Design review: a minibinder for a Fis family transcriptional regulator

The target is a Fis family transcriptional regulator from a Deltaproteobacteria bacterium, possibly a single domain of it, with this sequence: MGHRSFACALIVVAACGTDPSGPGGGDDDDNPGAGEPAELMGITGAHNAVRADVDVEGMTWNTALAALATGFIADCAFEHSSSNERMGVAGFDYIGENLFSSGGFQPTGAQVTDAWASEKADYDYDSNSCNGVCGHYTQIVWRDSTDLGCAVKECNGGYIVSCEYGPGGNFNGQRPY

The starting design is a 63-residue minibinder: MTTVYVYIEKDLVIIEFSFDDDEDLERDNGKDITLLVDKEEFKKIKKELKKAGLKPKYRKMKQ

In silico complex, binder last:
């Protein structure tokens, strides 16, 4: 019984009519998200807002990481790439990865980021412990991560989003910031 | 072992899957995944969780 196959089967049945939020503001002077695909526009800014809440320097969009993410989700498998596929590529020794899926609607970059960042509520910084799933949040706020790149793909009635982070975070026993 | 957490808010449901992975003890290599669905789609997912023998842990959305 493959746990990865189970997760993939669940995602393909999703359908949803919820409308995402409207477009964000037009101009950004430093534009750390330059190069984002239209489908995920604002995802770098959304990540950086979460990082700013904990006084961590913002990240910059990285097209090599985005290309890696595109390749990882190209076959509509909703499972993480292997650690080996994320080592020594795109100019980083190790690359972190967050996965998201929605059903029946195309997610915005803000919706993806907000769903992951909501894990902060289950994360206890003082003990560096988690009462649930927290790894997507801790990767978003991982201080030493400097770059992200993401991709989205429509897959049989749903959407898969992958974000790749360089350098990757979430080392066991270490706080993100 | 797979643990499933379900957070229900208004019109949307967040489902988080936590998978055991003992391949990389140095890093939490991000085996966890997040789903976002409406309540109608969640009914379908509940059926699939039951087929897989997975009982979700229902959690309150934190503010």
């Amino acid at each position: 019984m493959g746990h990865r196959s189970f997760a993939c089967a669940l995602i393909v049945v999703a359908a949803c009519g919820t409308d995402p939020s409207g477009p964000g503001g037009g101009d950004d002077d430093d534009n750390p998200g330059a190069g984002e695909p239209a489908e995920l526009m604002g995802i770098t800014g959304a990540h950086n807002a979460v990082r700013a809440d904990v006084d961590v320097e913002g990240m910059t969009w990285n097209t090599a990481l985005a290309a890696l993410a595109t390749g990882f989700i190209a076959d509509c498998a909703f499972e993480h790439s292997s650690s080996n596929e994320r080592m020594g590529v795109a100019g980083f020794d190790y690359i972190g990865e967050n996965l998201f899926s929605s059903g029946g609607f195309q997610p915005t970059g803000a919706q993806v980021t907000d769903a992951w960042a909501s894990e902060k509520a289950d994360y206890d910084y003082d003990s560096n412990s988690c009462n649930g799933v927290c790894g997507h949040y801790t990767q978003i706020v991982w201080r030493d991560s400097t770059d992200l790149g993401c991709a989205v793909k429509e897959c049989n009635g749903g959407y898969i989003v992958s974000c790749e982070y360089g350098p990757g975070g979430n080392f066991n026993g270490q706080r993100p910031y | 072992m797979t643990t499933v957490y379900v957070y229900i808010e208004k019109d949307l449901v967040i489902i988080e899957f936590s998978f055991d992975d003992d391949e990389d003890l140095e890093r939490d290599n991000g085996k966890d995944i997040t789903l976002l669905v409406d309540k109608e789609e969640f009914k379908k997912i509940k059926k699939e969780l039951k087929k897989a023998g997975l009982k979700p842990k229902y959690r309150k959305m934190k503010q």

The site is built around an exposed strand of the target. The binder's third strand lies along it, with T34 and L36 making backbone hydrogen bonds to target L99 and S101, and with nearby side chains resting on target F78, W116, F100 and F105. To one side, the binder's helix covers target F6 and L10. To the other, its first two strands and its tail meet target E119, D122 and the loop around V133.

All structures and effects described here come from computation, and none has been confirmed by experiment. Each mutant is built on the working design, meaning the best design up to that point, and is compared with it. Residues belong to the binder unless identified as the target's.

1. D32Q+D38T. D32, on the third strand, hydrogen-bonds through its backbone to target H80 and H136 and lies against target V133. D38, in the loop after that strand, has no lasting contact. For this pair, the prediction is that binding improves. Q32 keeps the old contacts and adds a hydrogen bond to the backbone of target G135. T38 pairs its backbone with target G103 and rests on target G104, while D28 loses a backbone bond to target N170. Longer strand pairing and the removal of two negative charges near an acidic target could both help, but their shares cannot be separated. Both mutations enter the working design.

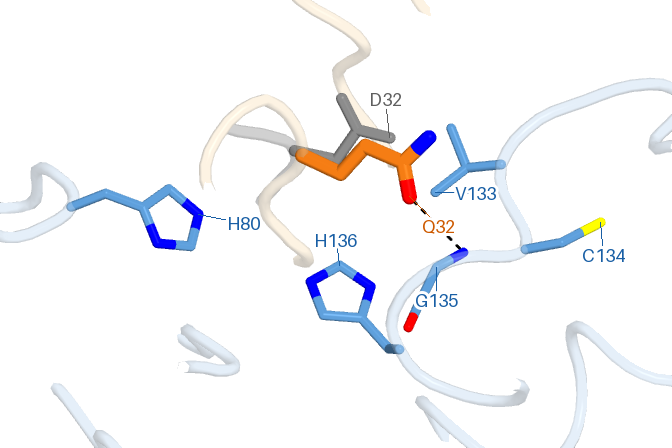
D32Q beside target H80, V133, G135 and H136, with the old side chain in gray, the new one in orange and the target's residues in blue. In every panel, a dashed line is a polar contact in that particular model; a bond that most other predictions lack is treated as absent in the text.

2. Q32R. The glutamine sits among target H80, V133, G135 and H136. With arginine introduced, the predicted affinity for the target falls sharply. R32 keeps the existing bonds, adds one to target N98 and packs more broadly against target G135 and H136. At the other end of the strand, however, T38 loses its hold on target G103 and G104. The larger side chain may fit only by shifting the strand, so that local gains cost pairing farther along. Q32 stays.

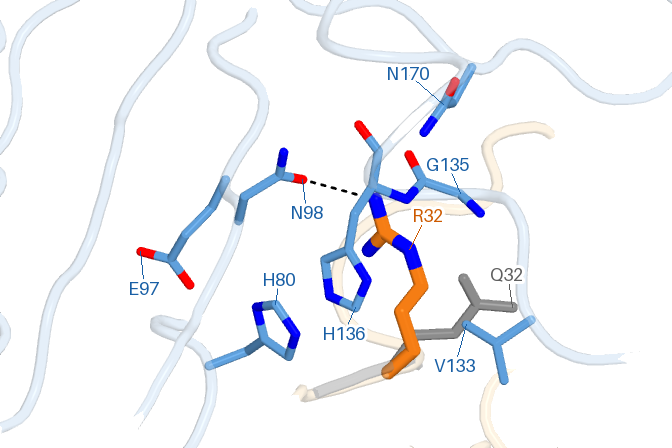
Q32R with target H80, N98, V133, G135 and H136.

3. E16V. E16, on the second strand, lies against target V133 and E119, which brings two negative charges close together. This mutant is flagged as probably far looser than the working design. No reliable bound arrangement emerges, so there are no new contacts to examine. Removing a like charge might look helpful, but the glutamate's reach or polar tip may matter more than the repulsion, and a short, branched valine supplies neither. E16 is retained.

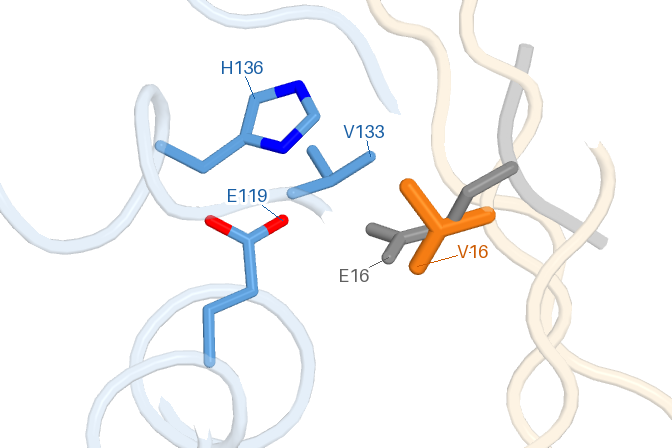
E16V with target E119, V133 and H136.

4. I14L. I14, also on the second strand, only grazes target S118. Relative to the working design, leucine is predicted to favor complex formation. L14 brushes both target A115 and S118. Elsewhere, V37 now rests on target G103, and K62 forms a salt bridge with target D122. The direct contact is too light to explain much. Moving the side-chain branch one carbon outward may let the sheet settle better against the target. I14L joins D32Q and D38T in the working design.

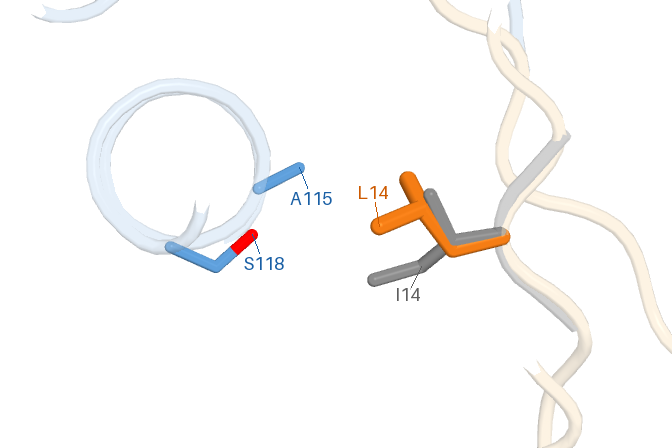
I14L with target A115 and S118, the old binder superimposed on the new pose.

5. E16I+V37L. E16 contacts target E119 and V133, and V37, late in the third strand, rests on target G103. The expected consequence is greatly weakened binding. The complex has no dependable pose. Since valine alone at position 16 has the same effect, another branched hydrophobic residue there is a plausible cause, although V37L is never tested separately. Neither mutation is kept.

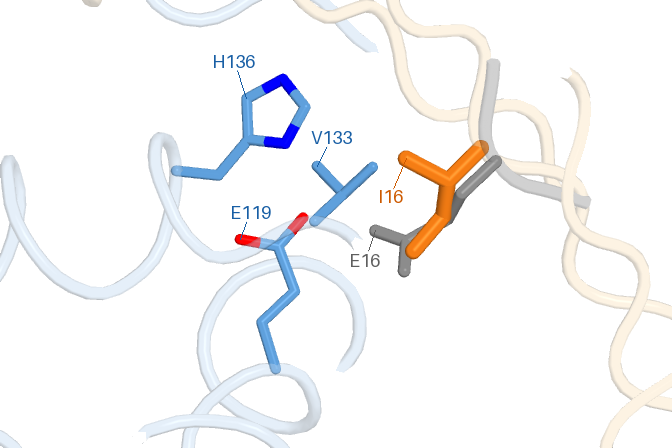
E16I with target E119, V133 and H136.

6. F19V+L36K. F19, on the second strand, has no persistent target contact in the working design. L36 packs against target F100 and F105 and pairs its backbone with target S101 and G103. Here the modelled binding worsens greatly, and the binder adopts a different pose. K36 keeps target G103 and F105 but loses F100 and S101, while V19 just reaches target V133 and H136. A charged lysine is probably a poor match for the aromatic patch, though shrinking F19 could also disturb the binder's own packing. The working design is unchanged.

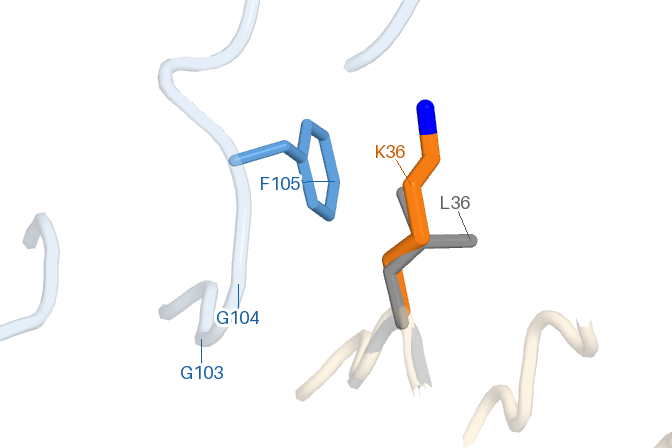
L36K with target G103, G104 and F105, the old binder overlaid on the new pose.

7. L14I+L49Q. L14 lightly touches target A115 and S118, and L49, in the helix, lies against target F6. With these two introduced, the computed affinity drops steeply, and the binder cannot be placed with confidence. L14I merely restores a residue that supported a bound pose earlier, so suspicion falls on L49Q. A polar amide may be unsuited to the hydrophobic face of the helix, whether for meeting the target or for holding the fold together. Both leucines stay.

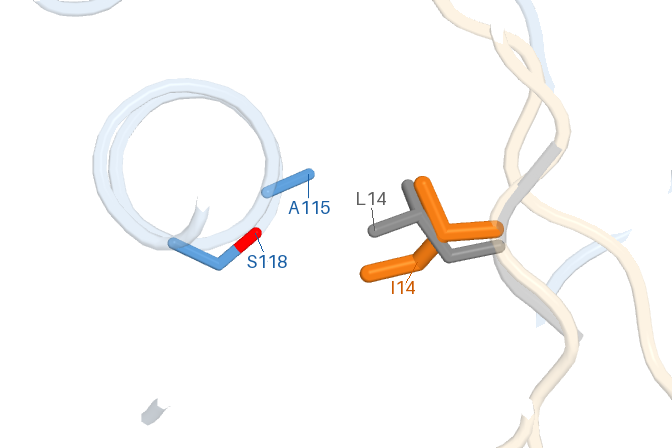
L14I with target A115 and S118.

8. D21I+E41D. D21 lies in a loop and makes no regular contact, while E41, early in the helix, rests on target G103. The prediction flags this mutant as probably looser than the working design. I21 still finds no partner, and D41 trades the packing contact for a hydrogen bond to the backbone of target G104. E26 and D28 also gain backbone bonds to target N172 and N170, respectively. These added bonds do not explain the decline. The cost may lie in the shorter side chain at 41 or in a hydrophobic residue in the loop, and neither is adopted.

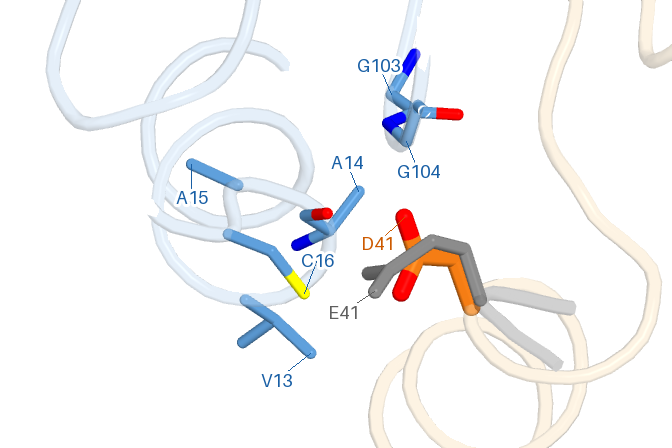
E41D with target V13, A14, A15, G103 and G104.

9. K44R+Q63M. K44, in the helix, has no sustained contact, and the terminal Q63 only skims target A121. Relative to the working design, the pair seems to leave predicted complex formation about the same. Neither R44 nor M63 engages the target consistently, which fits two peripheral positions with little to gain or lose. The mutations are not carried forward.

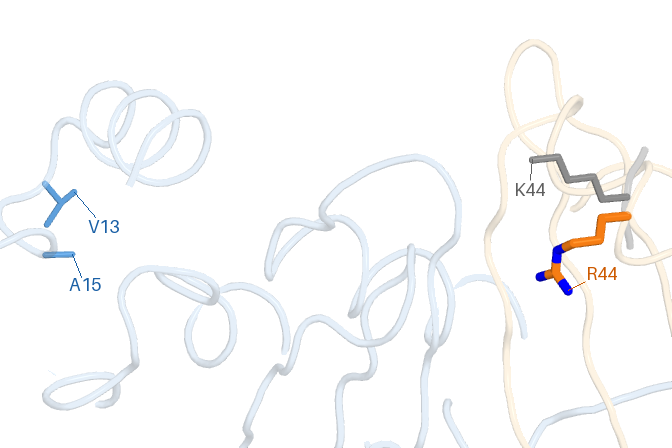
K44R with target V13 and A15.

10. L14F+Q32L. L14 brushes target A115 and S118. Q32 contacts target H80, V133 and H136 and hydrogen-bonds to the backbone of target G135. The predicted consequence is much weaker binding, with no trustworthy pose. Leucine cannot make the glutamine's side-chain hydrogen bond and would put a nonpolar group in a largely polar recess. Phenylalanine may add crowding at 14, and this mutant alone cannot distinguish the two effects. Both are set aside.

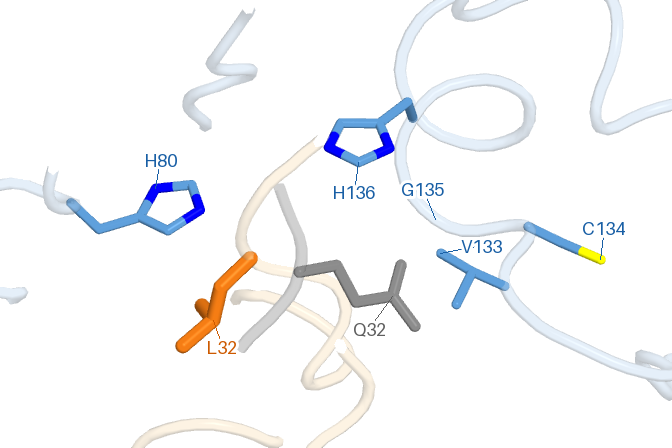
Q32L with target H80, V133, C134, G135 and H136.

11. D28N. D28, in the loop leading into the third strand, has no stable contact in the working design. For this mutation, modelled binding holds. N28 just touches target N170, and L25 gains a backbone hydrogen bond to target N172. This loop's contacts come and go between mutants, which suggests that it is pliable and that the charge at 28 matters little. The working design keeps D28.

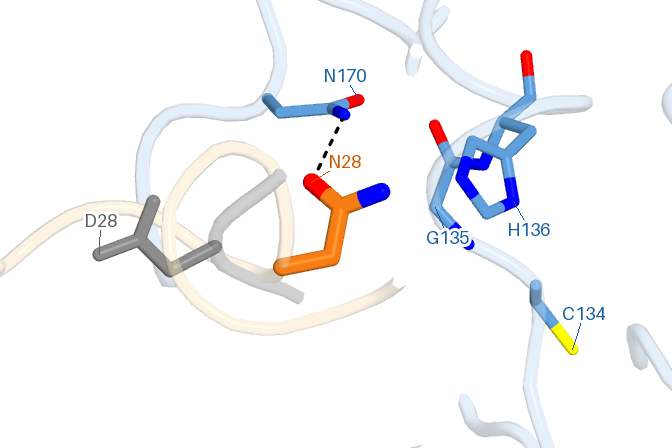
D28N with target G135, H136 and N170.

12. L12Y. L12, in the turn between the first two strands, rests against target F105. With tyrosine introduced, the expected affinity holds steady. Y12 meets the same phenylalanine and gains no other partner. This edge of the site apparently accepts either an aliphatic or an aromatic surface. L12 remains.

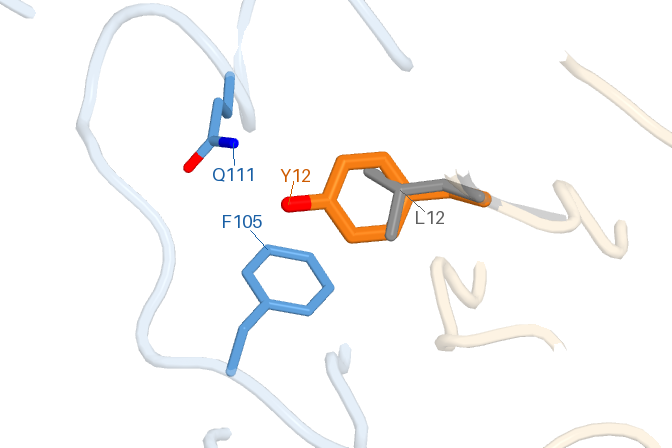
L12Y with target F105 and Q111.

13. L14F+A52D. L14 sits lightly against target A115 and S118, and A52, late in the helix, packs against target F6. This pair is flagged as probably binding more loosely than the working design. F14 presses on target A115, D52 still meets target F6, and E26 gains a backbone bond to target N172. A carboxylate against a phenyl ring is a likely cost, although the bulk of F14 could also contribute. Because F14 permits a pose here, Q32L becomes the likelier cause of the lost pose in mutant 10. Neither mutation is retained.

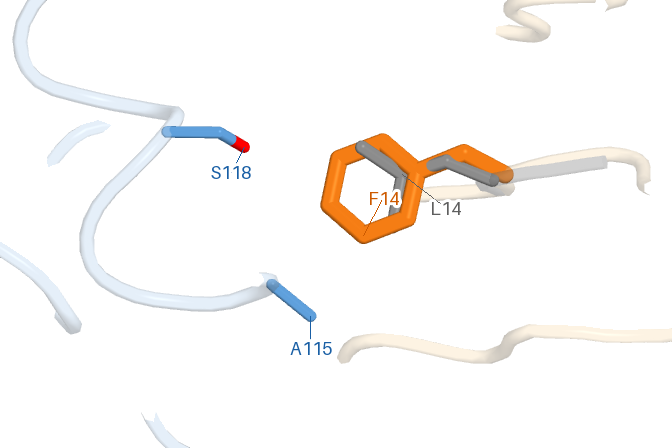
L14F with target A115 and S118.

14. L49M. L49 lies against target F6. Relative to the working design, methionine appears to leave computed complex formation essentially unaffected. M49 no longer touches the target reliably, so that particular contact looks dispensable. Taken with the mutant containing L49Q, this suggests that hydrophobic character matters more here than the exact fit, perhaps because it supports the binder's core. L49 stays.

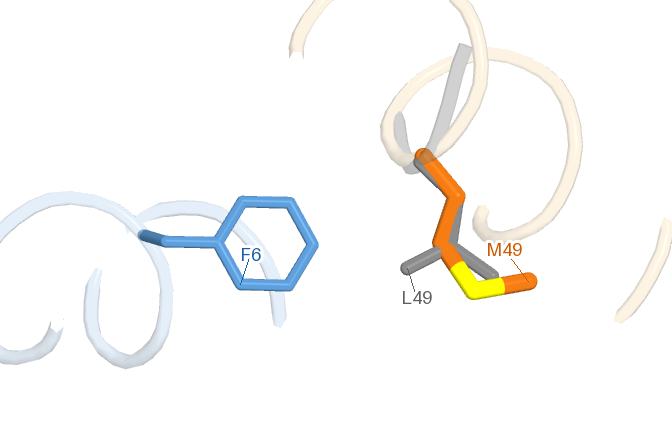
L49M with target F6.

15. Y5R. Y5, on the first strand, lies over target G132 and V133. The modelled consequence is severely weakened binding. R5 hydrogen-bonds to both the side chain and backbone of target N131 and still touches target G132, but it leaves target V133. R59 loses its own bond to target N131, E16 moves off target E119 and near the like-charged target D122, and T34 loses its pairing with target L99. K62 gains a contact with target A121. The flat tyrosine ring probably seats the sheet in a way that new polar bonds cannot replace. Y5 is kept.

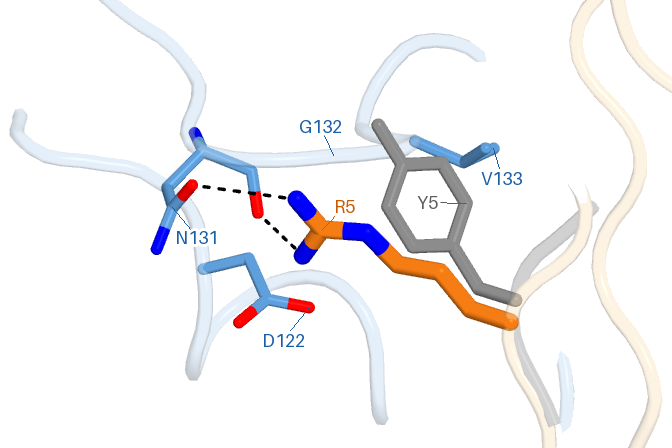
Y5R with target D122, N131, G132 and V133.

16. L36F. L36 packs against target F100 and F105, with backbone bonds to target S101 and G103. With this mutation, predicted binding worsens. F36 keeps all the same partners, so the contacts do not account for the result. The larger, rigid ring may simply fit less comfortably between the target's phenylalanines. L36 stays.

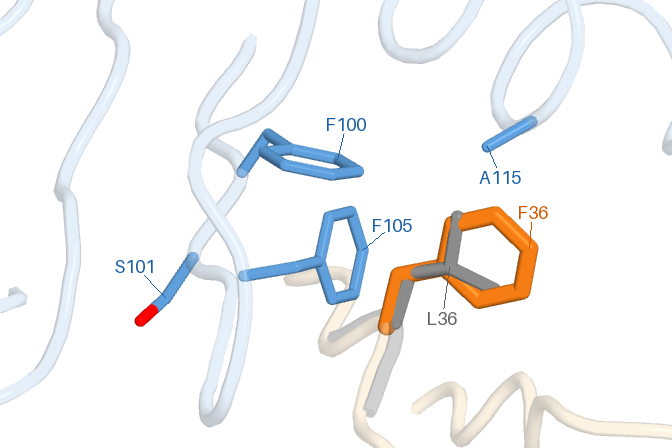
L36F with target F100, S101, F105 and A115.

The best design overall is mutant 4, which carries I14L+D32Q+D38T. It is predicted to bind far better than the starting design, and its interface is modelled with confidence.

Its sequence is: MTTVYVYIEKDLVLIEFSFDDDEDLERDNGKQITLLVTKEEFKKIKKELKKAGLKPKYRKMKQ

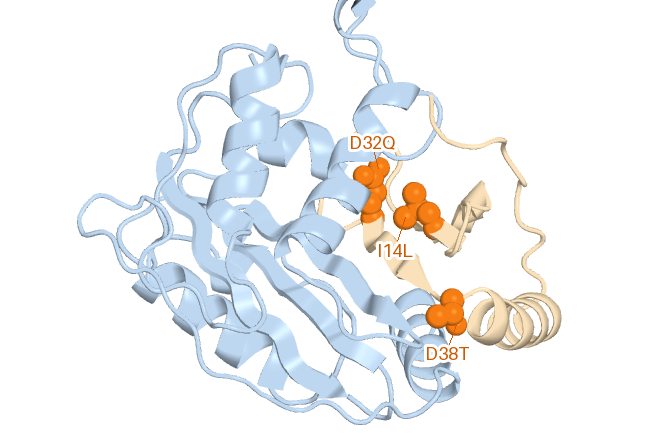
The whole final complex, with the target in pale blue, the binder in pale orange and the side chains that differ from the start as orange spheres.

For this target, the predictions favor a binder strand that pairs continuously with target L99, S101 and G103, here through T34, L36 and T38. Hydrophobic side chains accompany that pairing, with I33 and L35 on target F78 and L36 on target F100 and F105. Leucine is preferred to phenylalanine at 36, and the mutant with lysine there fares much worse. At 32, the favored residue is a neutral, polar glutamine that reaches target G135. Arginine is disfavored there, and probably leucine too.

Beside that strand, the predictions favor Y5 over target G132 and V133, leucine at 14, and glutamate at 16 despite its like-charged neighbor. Arginine at 5 and branched hydrophobic residues at 16 are best avoided. R59 and K62 complement target D122 in the model, though neither is varied. The helix face toward target F6 and L10 is probably best kept nonpolar, including positions 49 and 52. Positions 12, 28, 44 and 63 tolerate the substitutions tried. Throughout, the predictions favor preserving the strand pairing and the seating of the sheet over adding individual hydrogen bonds.